Side-chain substitutions in a nanobody directed at a DUF2513 protein

The target is a DUF2513 domain-containing protein from Gammaproteobacteria, or possibly one domain of it: MKIDHDYLKGLLEAFEDSGEPQTNIKLLLAQGYDYRTPEFLFHMRLLADRYLISRTNGGMGFGFSEASDSGGSWAVMPLRLTADGHDFLETMRNKEVWNTVKTGFKDASIGTLVDVSKRLFDGYVQKKIDGLLEQ

The starting binder is a 120-residue nanobody: QVQLVETGGGLVQAGGSLRLSCAASGNTFIILDMGWFRQAPGKQRELVAAIPPKGFKIYADSVKGRFTISRDNTKGSVYLQMNSLKPEDTAVYYCAATRAPEDEDDYAYWGRGTQVTVSS

The two are predicted to dock like this:
Amino acid sequence: MKIDHDYLKGLLEAFEDSGEPQTNIKLLLAQGYDYRTPEFLFHMRLLADRYLISRTNGGMGFGFSEASDSGGSWAVMPLRLTADGHDFLETMRNKEVWNTVKTGFKDASIGTLVDVSKRLFDGYVQKKIDGLLEQ
Amino acid sequence: QVQLVETGGGLVQAGGSLRLSCAASGNTFIILDMGWFRQAPGKQRELVAAIPPKGFKIYADSVKGRFTISRDNTKGSVYLQMNSLKPEDTAVYYCAATRAPEDEDDYAYWGRGTQVTVSS
């Protein structure tokens, strides 16, 4: 399964849009991110692998358990964006950064997407700082 | 319409096991999301476990690893195997069903419930 950039951004936004400092897969379902689907599991694993999300208690995993019969199950547990997760989402809200990532790096790994997004965002900020200093 | 009948409740000592069964009537079982909910005295009804017709199961964190939900589409039944029972598991357990819930509170069909009592 390939990374869906719009799905990834929307999923991160769903974490942020919680009215609490945390969320869970029940709340994510209500926002259209269905824990029953393979697409949800795929993108959640990518976020967890890069420590963009975590359990609120600092424990391992994010609630999914493999089964030997090729099935799987979720436990409802409190999850949050990490600071790195918030930082990544911030870069994706910049329209210039996001459009560049979607068009120029669409087949990139999650690690490359995070690194490229940060570099592009830092360049945007520097350009903005330079503009302010010339006033 | 779907009618749901729970069986298998009773009194058990802490650390024991019970298996709840829910028989569903009607031809629509295979397309329904099936779930077990519980309500202890003075508490809100809570999700225990649910199993969709297709896709991943879900469990309350408090029961994960101790309880197992399963379904038999041929018999039109859903089961809850409850192991390592604790006094905190004491509640009325309800079987419930819906078509493609947007929220776990969207369950449309409910059984009458079966009492589970776990003594210390």
């Amino acid at each position: 399964m390939k990374i869906d950039h719009d799905y990834l951004k929307g999923l991160l936004e769903a974490f942020e849009d919680s009215g609490e400092p945390q969320t869970n897969i029940k709340l994510l379902l209500a926002q259209g991110y269905d824990y029953r689907t393979p697409e949800f599991l795929f993108h959640m694993r990518l976020l967890a692998d890069r420590y963009l999300i975590s359990r609120t208690n600092g424990g391992m995993g994010f609630g999914f358990s493999e089964a030997s019969d090729s099935g799987g199950s979720w436990a409802v547990m409190p999850l949050r964006l990490t600071a790195d997760g918030h930082d990544f989402l911030e870069t994706m809200r910049n329209k210039e950064v996001w459009n560049t990532v979607k068009t120029g790096f669409k087949d990139a790994s999650i690690g490359t997407l995070v690194d490229v997004s940060k570099r592009l965002f830092d360049g945007y900020v520097q350009k903005k700082i330079d503009g302010l200093l010339e006033q | 319409q779907v009618q749901l009948v729970e069986t298998g409740g009773g009194l058990v000592q802490a650390g024991g096991s019970l298996r709840l069964s829910c028989a569903a009537s009607g031809n629509t079982f295979i397309i329904l999301d099936m779930g077990w909910f519980r309500q202890a005295p003075g508490k809100q009804r809570e999700l225990v476990a649910a199993i969709p017709p297709k896709g991943f199961k879900i469990y309350a964190d408090s029961v994960k690893g101790r309880f197992t939900i399963s379904r038999d589409n041929t018999k039109g039944s859903v089961y809850l195997q409850m192991n390592s029972l604790k006094p905190e598991d004491t509640a009325v357990y309800y079987c419930a069903a819906t078509r493609a819930p947007e929220d776990e509170d969207d369950y449309a069909y409910w059984g009458r419930g079966t009492q589970v009592t776990v003594s210390s």

Residues are numbered sequentially along each chain, without an antibody numbering scheme. All structures here are computed, and each reported effect reflects a prediction about the interface rather than a measurement.

The nanobody sits with CDR2 alongside a target strand, where the backbones of binder K57 and Y59 form hydrogen bonds with target W74 and V76. Binder F56 and I58 lie against largely nonpolar patches, and framework K64 hydrogen-bonds to target S65 and S73. Two salt bridges join binder D33 to target R36 and binder E104 to target K26. Each variant is compared with the template, meaning the best design so far. Substitutions always refer to the binder.

The first variant carries K57L in CDR2, where the lysine makes a backbone hydrogen bond with target W74. Predicted affinity decreases sharply, and no reliable binding mode emerges. Leucine can make the same backbone bond, so the contacts do not explain the loss.

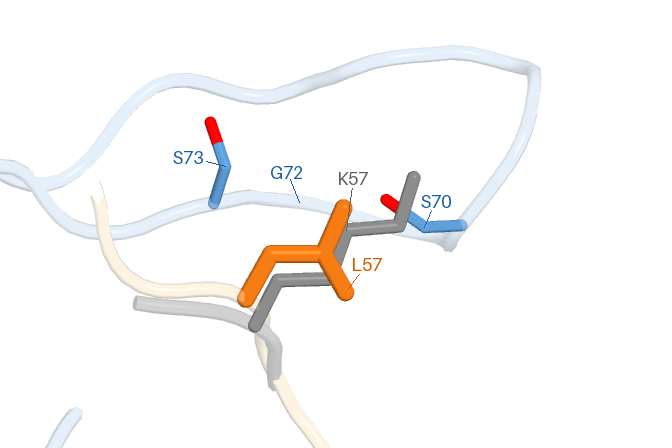
K57L near target S70, G72 and S73, with the old side chain in gray, the new one in orange and the target's residues in blue. In every panel, a dashed line is a polar contact in that particular model; only those that persist from model to model count as bonds in the text.

F56V is combined with E104D in CDR3. F56 touches target R36, T37, L41, F64, G72 and W74 and shares a backbone hydrogen bond with R36, while E104 pairs with target K26. Predicted binding is greatly reduced, leaving the pose uncertain. Valine may be too small for the space the ring fills, although the shorter acid could also contribute.

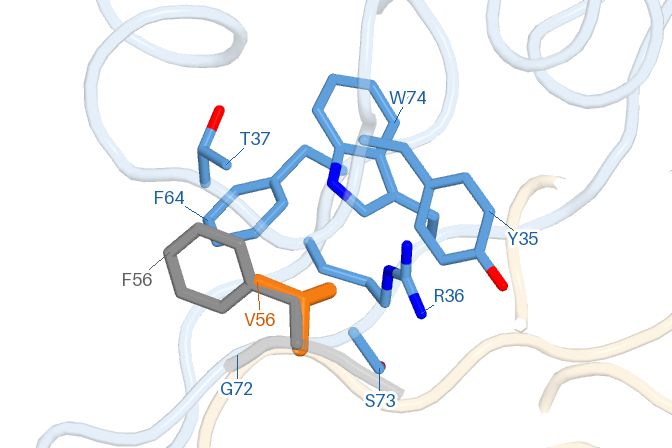
F56V superimposed on the template's pose, with target residues including R36, F64 and W74.

I58L alters a CDR2 side chain that rests against target I25, Y35, W74 and V76. This substitution is predicted to improve binding, and the variant becomes the template. Leucine keeps those neighbors and also reaches target K26. It has the same size as isoleucine but branches farther from the backbone, which probably suits the shape of this hydrophobic patch.

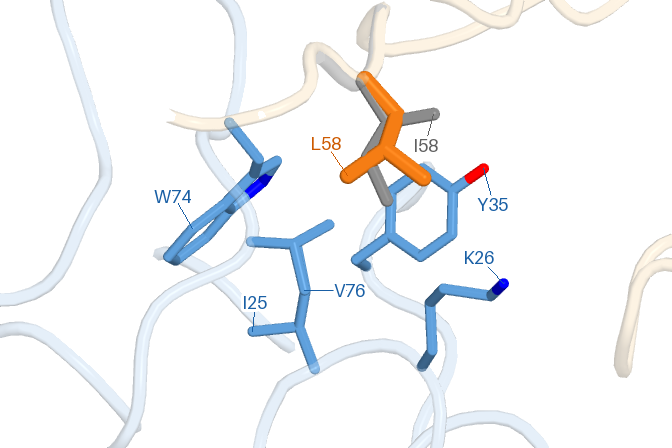
I58L among target I25, K26, Y35, W74 and V76.

The next variant pairs F56R with L58F, replacing the ring beside target L41 and F64 and the leucine on the I25 patch. It is predicted to impair binding severely, and the nanobody cannot be placed with confidence. Arginine would bring a positive charge into nonpolar surroundings near target R36, and phenylalanine might crowd position 58. Either could be responsible.

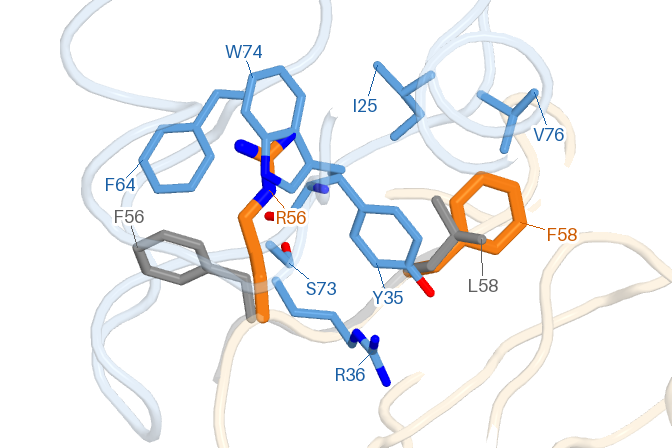
F56R and L58F superimposed on the template's pose, with target residues including I25, R36, F64 and W74.

D33E in CDR1 and P101N in CDR3 change two residues that meet target R36, the aspartate by a salt bridge and the proline by close contact. Predicted affinity decreases. E33 retains the bridge, but N101 has no consistent partner. Losing the proline's contact and rigidity may matter, though this variant cannot separate that from the longer acid.

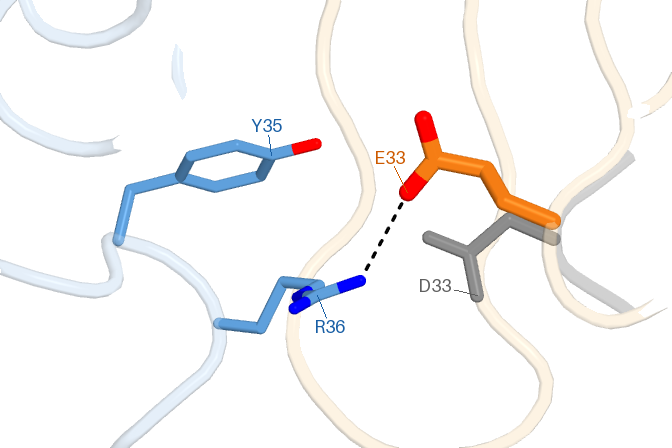
D33E beside target Y35 and R36.

K57H replaces a lysine that, in the current template, lies against target S70 and S73 and bonds to the W74 backbone. Predicted binding is essentially unchanged, and the template stays. Histidine keeps the backbone bond and the S70 contact, suggesting that the lysine's charge is dispensable in this setting.

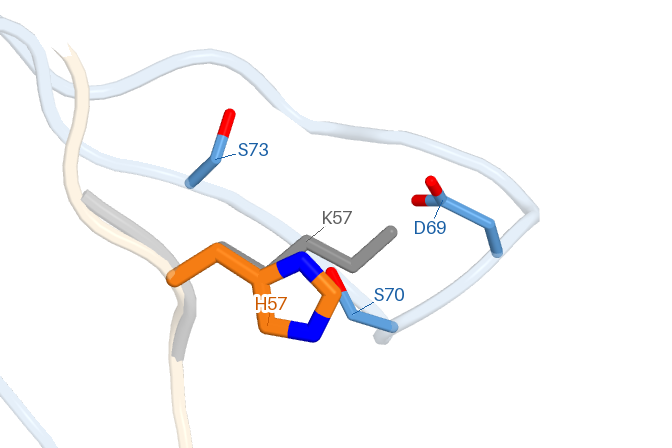
K57H near target D69, S70 and S73.

K57L is now combined with E102T in CDR3. The lysine has the contacts just described, and E102 only grazes target K26 and L29. Together the substitutions are predicted to strengthen binding, and both enter the template. L57 keeps the lysine's contacts and adds a backbone hydrogen bond with target G72, while T102 brushes target L29 and A30. The added bond may help secure the strand pairing. Yet K57L fared very poorly in the starting design, so its effect seems to depend on L58, T102 or both, and neither new substitution can be credited alone.

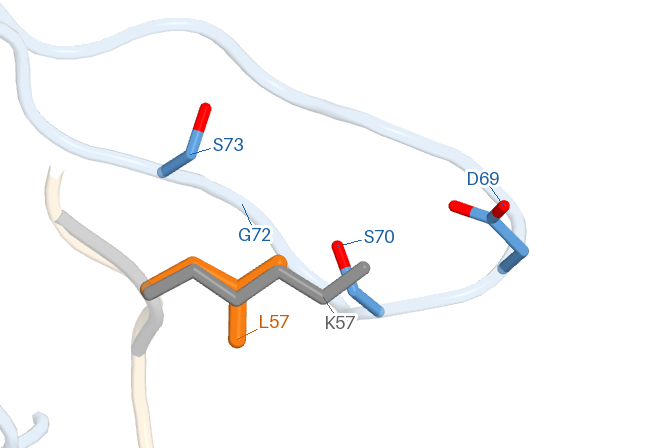
K57L near target D69, S70, G72 and S73.

L58G and Y59N alter adjacent CDR2 residues. L58 covers target I25, Y35 and V76, while Y59 touches target S73 and makes backbone bonds with W74 and V76. Predicted affinity decreases steeply, with no dependable pose. The pair removes much hydrophobic surface, and glycine's flexibility may also loosen the paired strand.

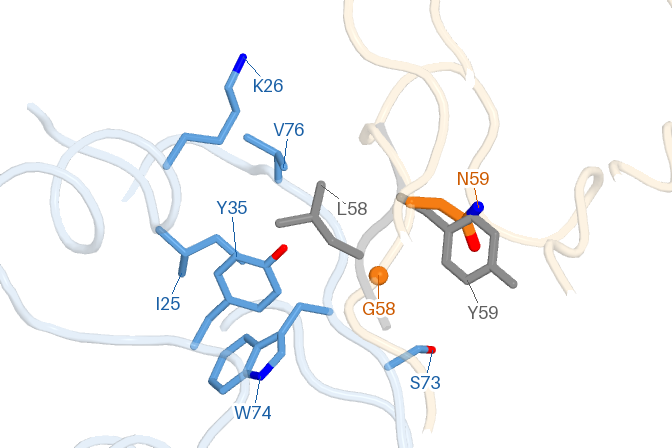
L58G and Y59N superimposed on the template's pose, with target residues including I25, Y35, S73 and V76.

M34I changes a CDR1 residue that has no persistent contact with the target. Predicted binding is about the same, so the substitution is not kept. Isoleucine likewise stays out of the interface, and the loss of a contact between binder L47 and target K26 appears to cost little.

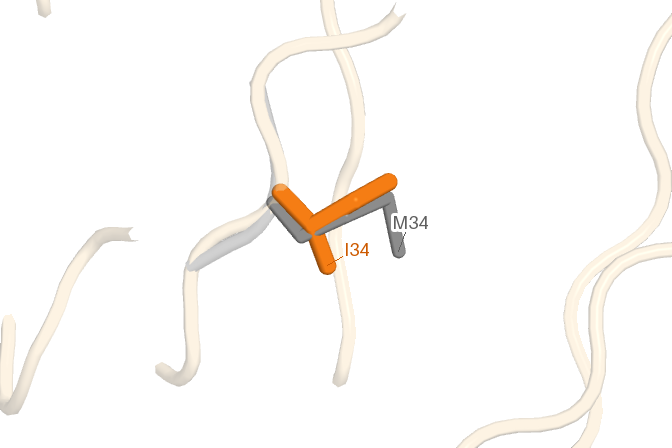
M34I, with no target residue close enough to be drawn.

Another variant joins F56Q to T102M. In this template F56 is surrounded by target R36, T37, P38, L41, F64, G71 and G72, whereas T102 only skims target L29 and A30. The pair is predicted to weaken binding greatly, and the complex has no well-defined arrangement. A polar amide in place of the enclosed ring is the likelier cause, although the methionine is not examined separately.

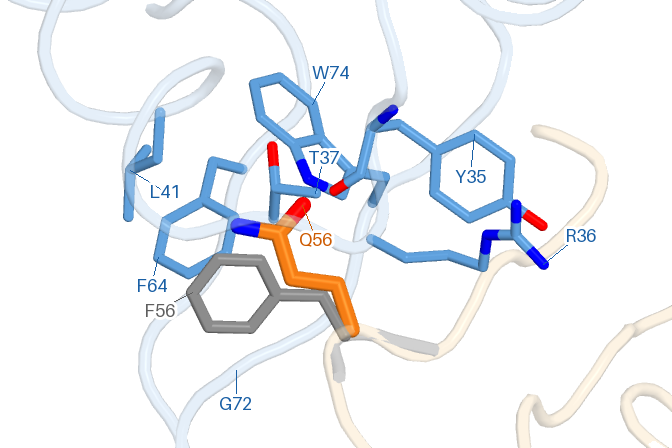
F56Q superimposed on the template's pose, with target residues including R36, L41, F64 and W74.

G55R adds a long side chain at a CDR2 position that makes only faint contact with target R36. Predicted binding is reduced. The arginine lightly touches target R36, P38 and S70. Elsewhere, binder K64 gains a hydrogen bond to target S73 and binder E104 a salt bridge to target K26, but binder L47 loses K26, and F56 loses both its backbone bond to R36 and its contact with T37. Glycine may permit a turn that seats the neighboring ring properly.

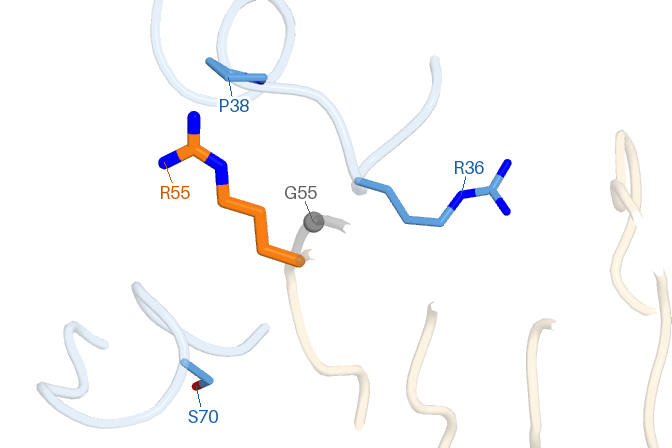
G55R near target R36, P38 and S70.

D33E is next made alone, lengthening the acid that pairs with target R36. It is predicted to impair binding. The salt bridge survives, as it did before, so the contacts offer no direct explanation. The extra methylene group may give a less favorable geometry, and it could account for some of the earlier loss with P101N.

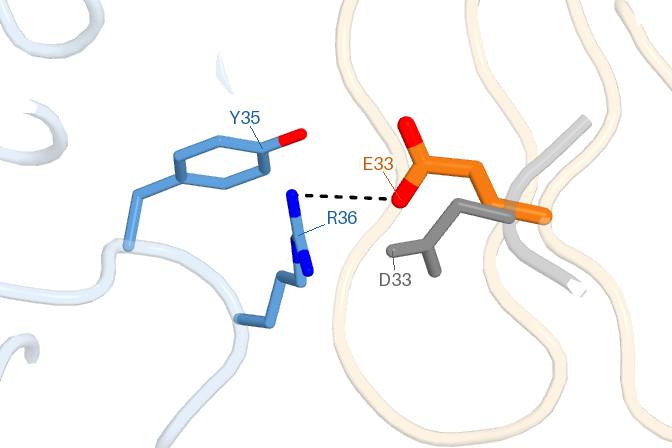
D33E alongside target Y35 and R36.

F56M, also made alone, exchanges the ring enclosed by target residues such as P38, L41 and F64 for a flexible, nonpolar chain. Predicted affinity decreases markedly, and no trustworthy pose is found. Hydrophobicity alone therefore seems insufficient. The site probably needs the broad, rigid ring, a reading consistent with the valine, arginine and glutamine variants.

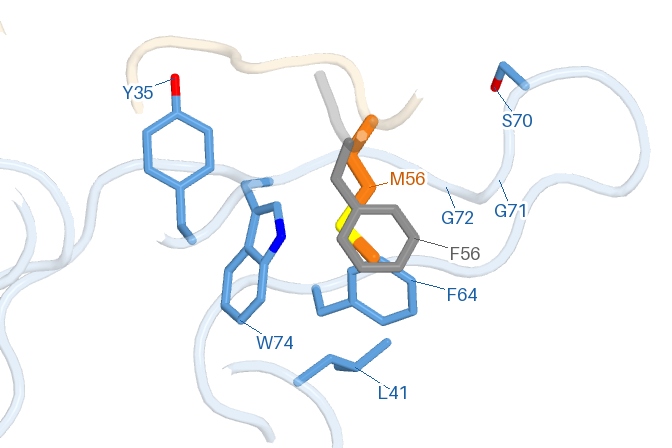
F56M superimposed on the template's pose, with target residues including L41, F64, G72 and W74.

E104L replaces a CDR3 glutamate that paired with target K26 in the starting design but has no lasting contact in the current template. Predicted binding is improved, and this variant becomes the template. Leucine lies against target K26, L29 and Y35, while binder L47 loses its contact with K26. The gain probably comes from covering nonpolar surface, which can include the hydrocarbon stem of a lysine.

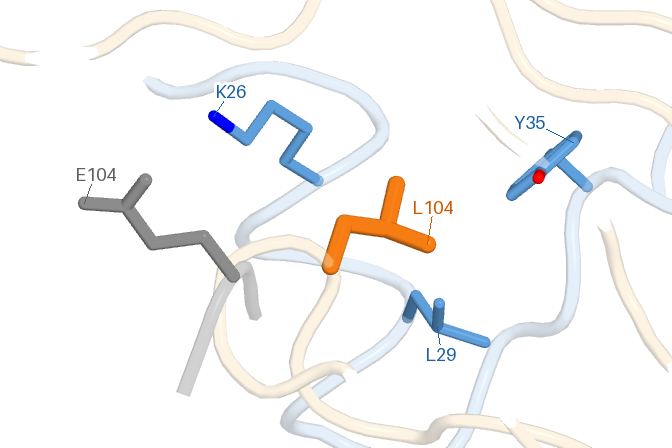
E104L near target K26, L29 and Y35, with the previous binder superimposed on the new pose.

T28N in CDR1 is combined with A100D in CDR3. T28 has no regular target partner, and A100 just reaches target R36. Predicted binding is effectively unchanged, and neither substitution is retained. N28 remains out of contact. D100 forms a salt bridge with R36 but also approaches the negatively charged target D34, and binder P101 loses its backbone hydrogen bond to R36. These effects may cancel.

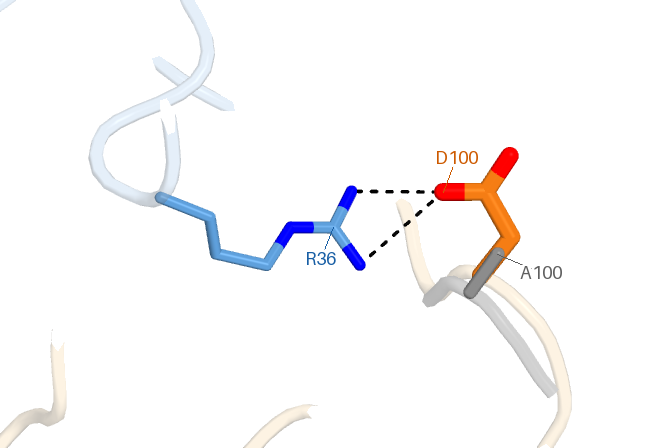
A100D beside target R36.

D33F and P101T replace two partners of target R36, the aspartate of the salt bridge and the proline whose backbone accepts a hydrogen bond. The pair is predicted to weaken binding drastically, and the pose becomes unreliable. Phenylalanine cannot balance the arginine's charge and threonine may loosen CDR3, but their separate contributions are unknown.

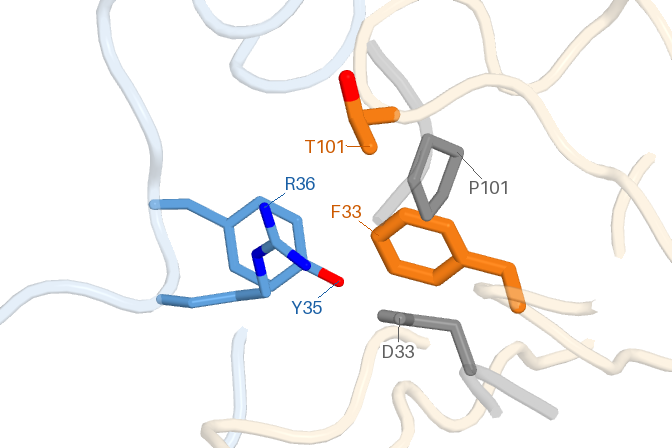
P101T and D33F near target Y35 and R36.

The best design overall carries K57L, I58L, E102T and E104L. It has a confidently modelled interface, and its predicted binding is greatly improved over the start: QVQLVETGGGLVQAGGSLRLSCAASGNTFIILDMGWFRQAPGKQRELVAAIPPKGFLLYADSVKGRFTISRDNTKGSVYLQMNSLKPEDTAVYYCAATRAPTDLDDYAYWGRGTQVTVSS

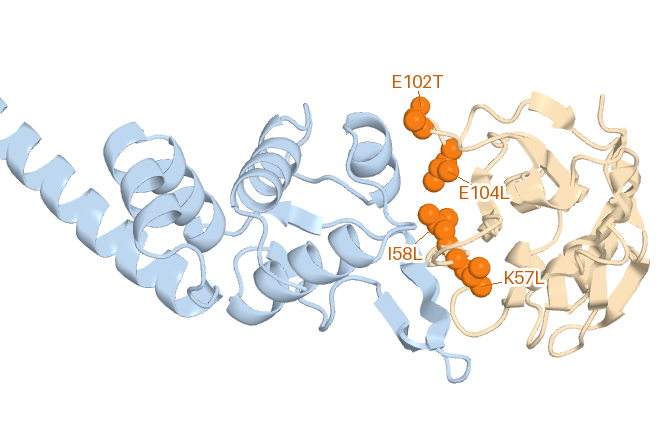
The whole final complex, with the target in pale blue, the binder in pale orange and the side chains that differ from the start as orange spheres.

For this target, the predictions favor a CDR2 whose backbone pairs with target G72, W74 and V76 through binder positions 57 and 59. Beside it, they favor phenylalanine at 56, in the site lined by target L41 and F64, and leucine at 58, against target I25, Y35 and V76. Glycine is preferred to arginine at 55. Leucine at 57 is supported only in the company of L58 and T102.

Target R36 is best served by the short acid D33, with binder P52 and P101 close by. A second acid at 100, near target D34, brings no evident benefit. Around target K26, L29 and Y35, the predictions favor leucine at binder position 104, while binder D105 supplies the salt bridge to K26. Binder D61 and K64 complete the interface at target M77, S65 and A75. The changes to avoid are replacing the ring at 56, stripping the large side chains from 58 and 59 together, and lengthening or removing the acid at 33.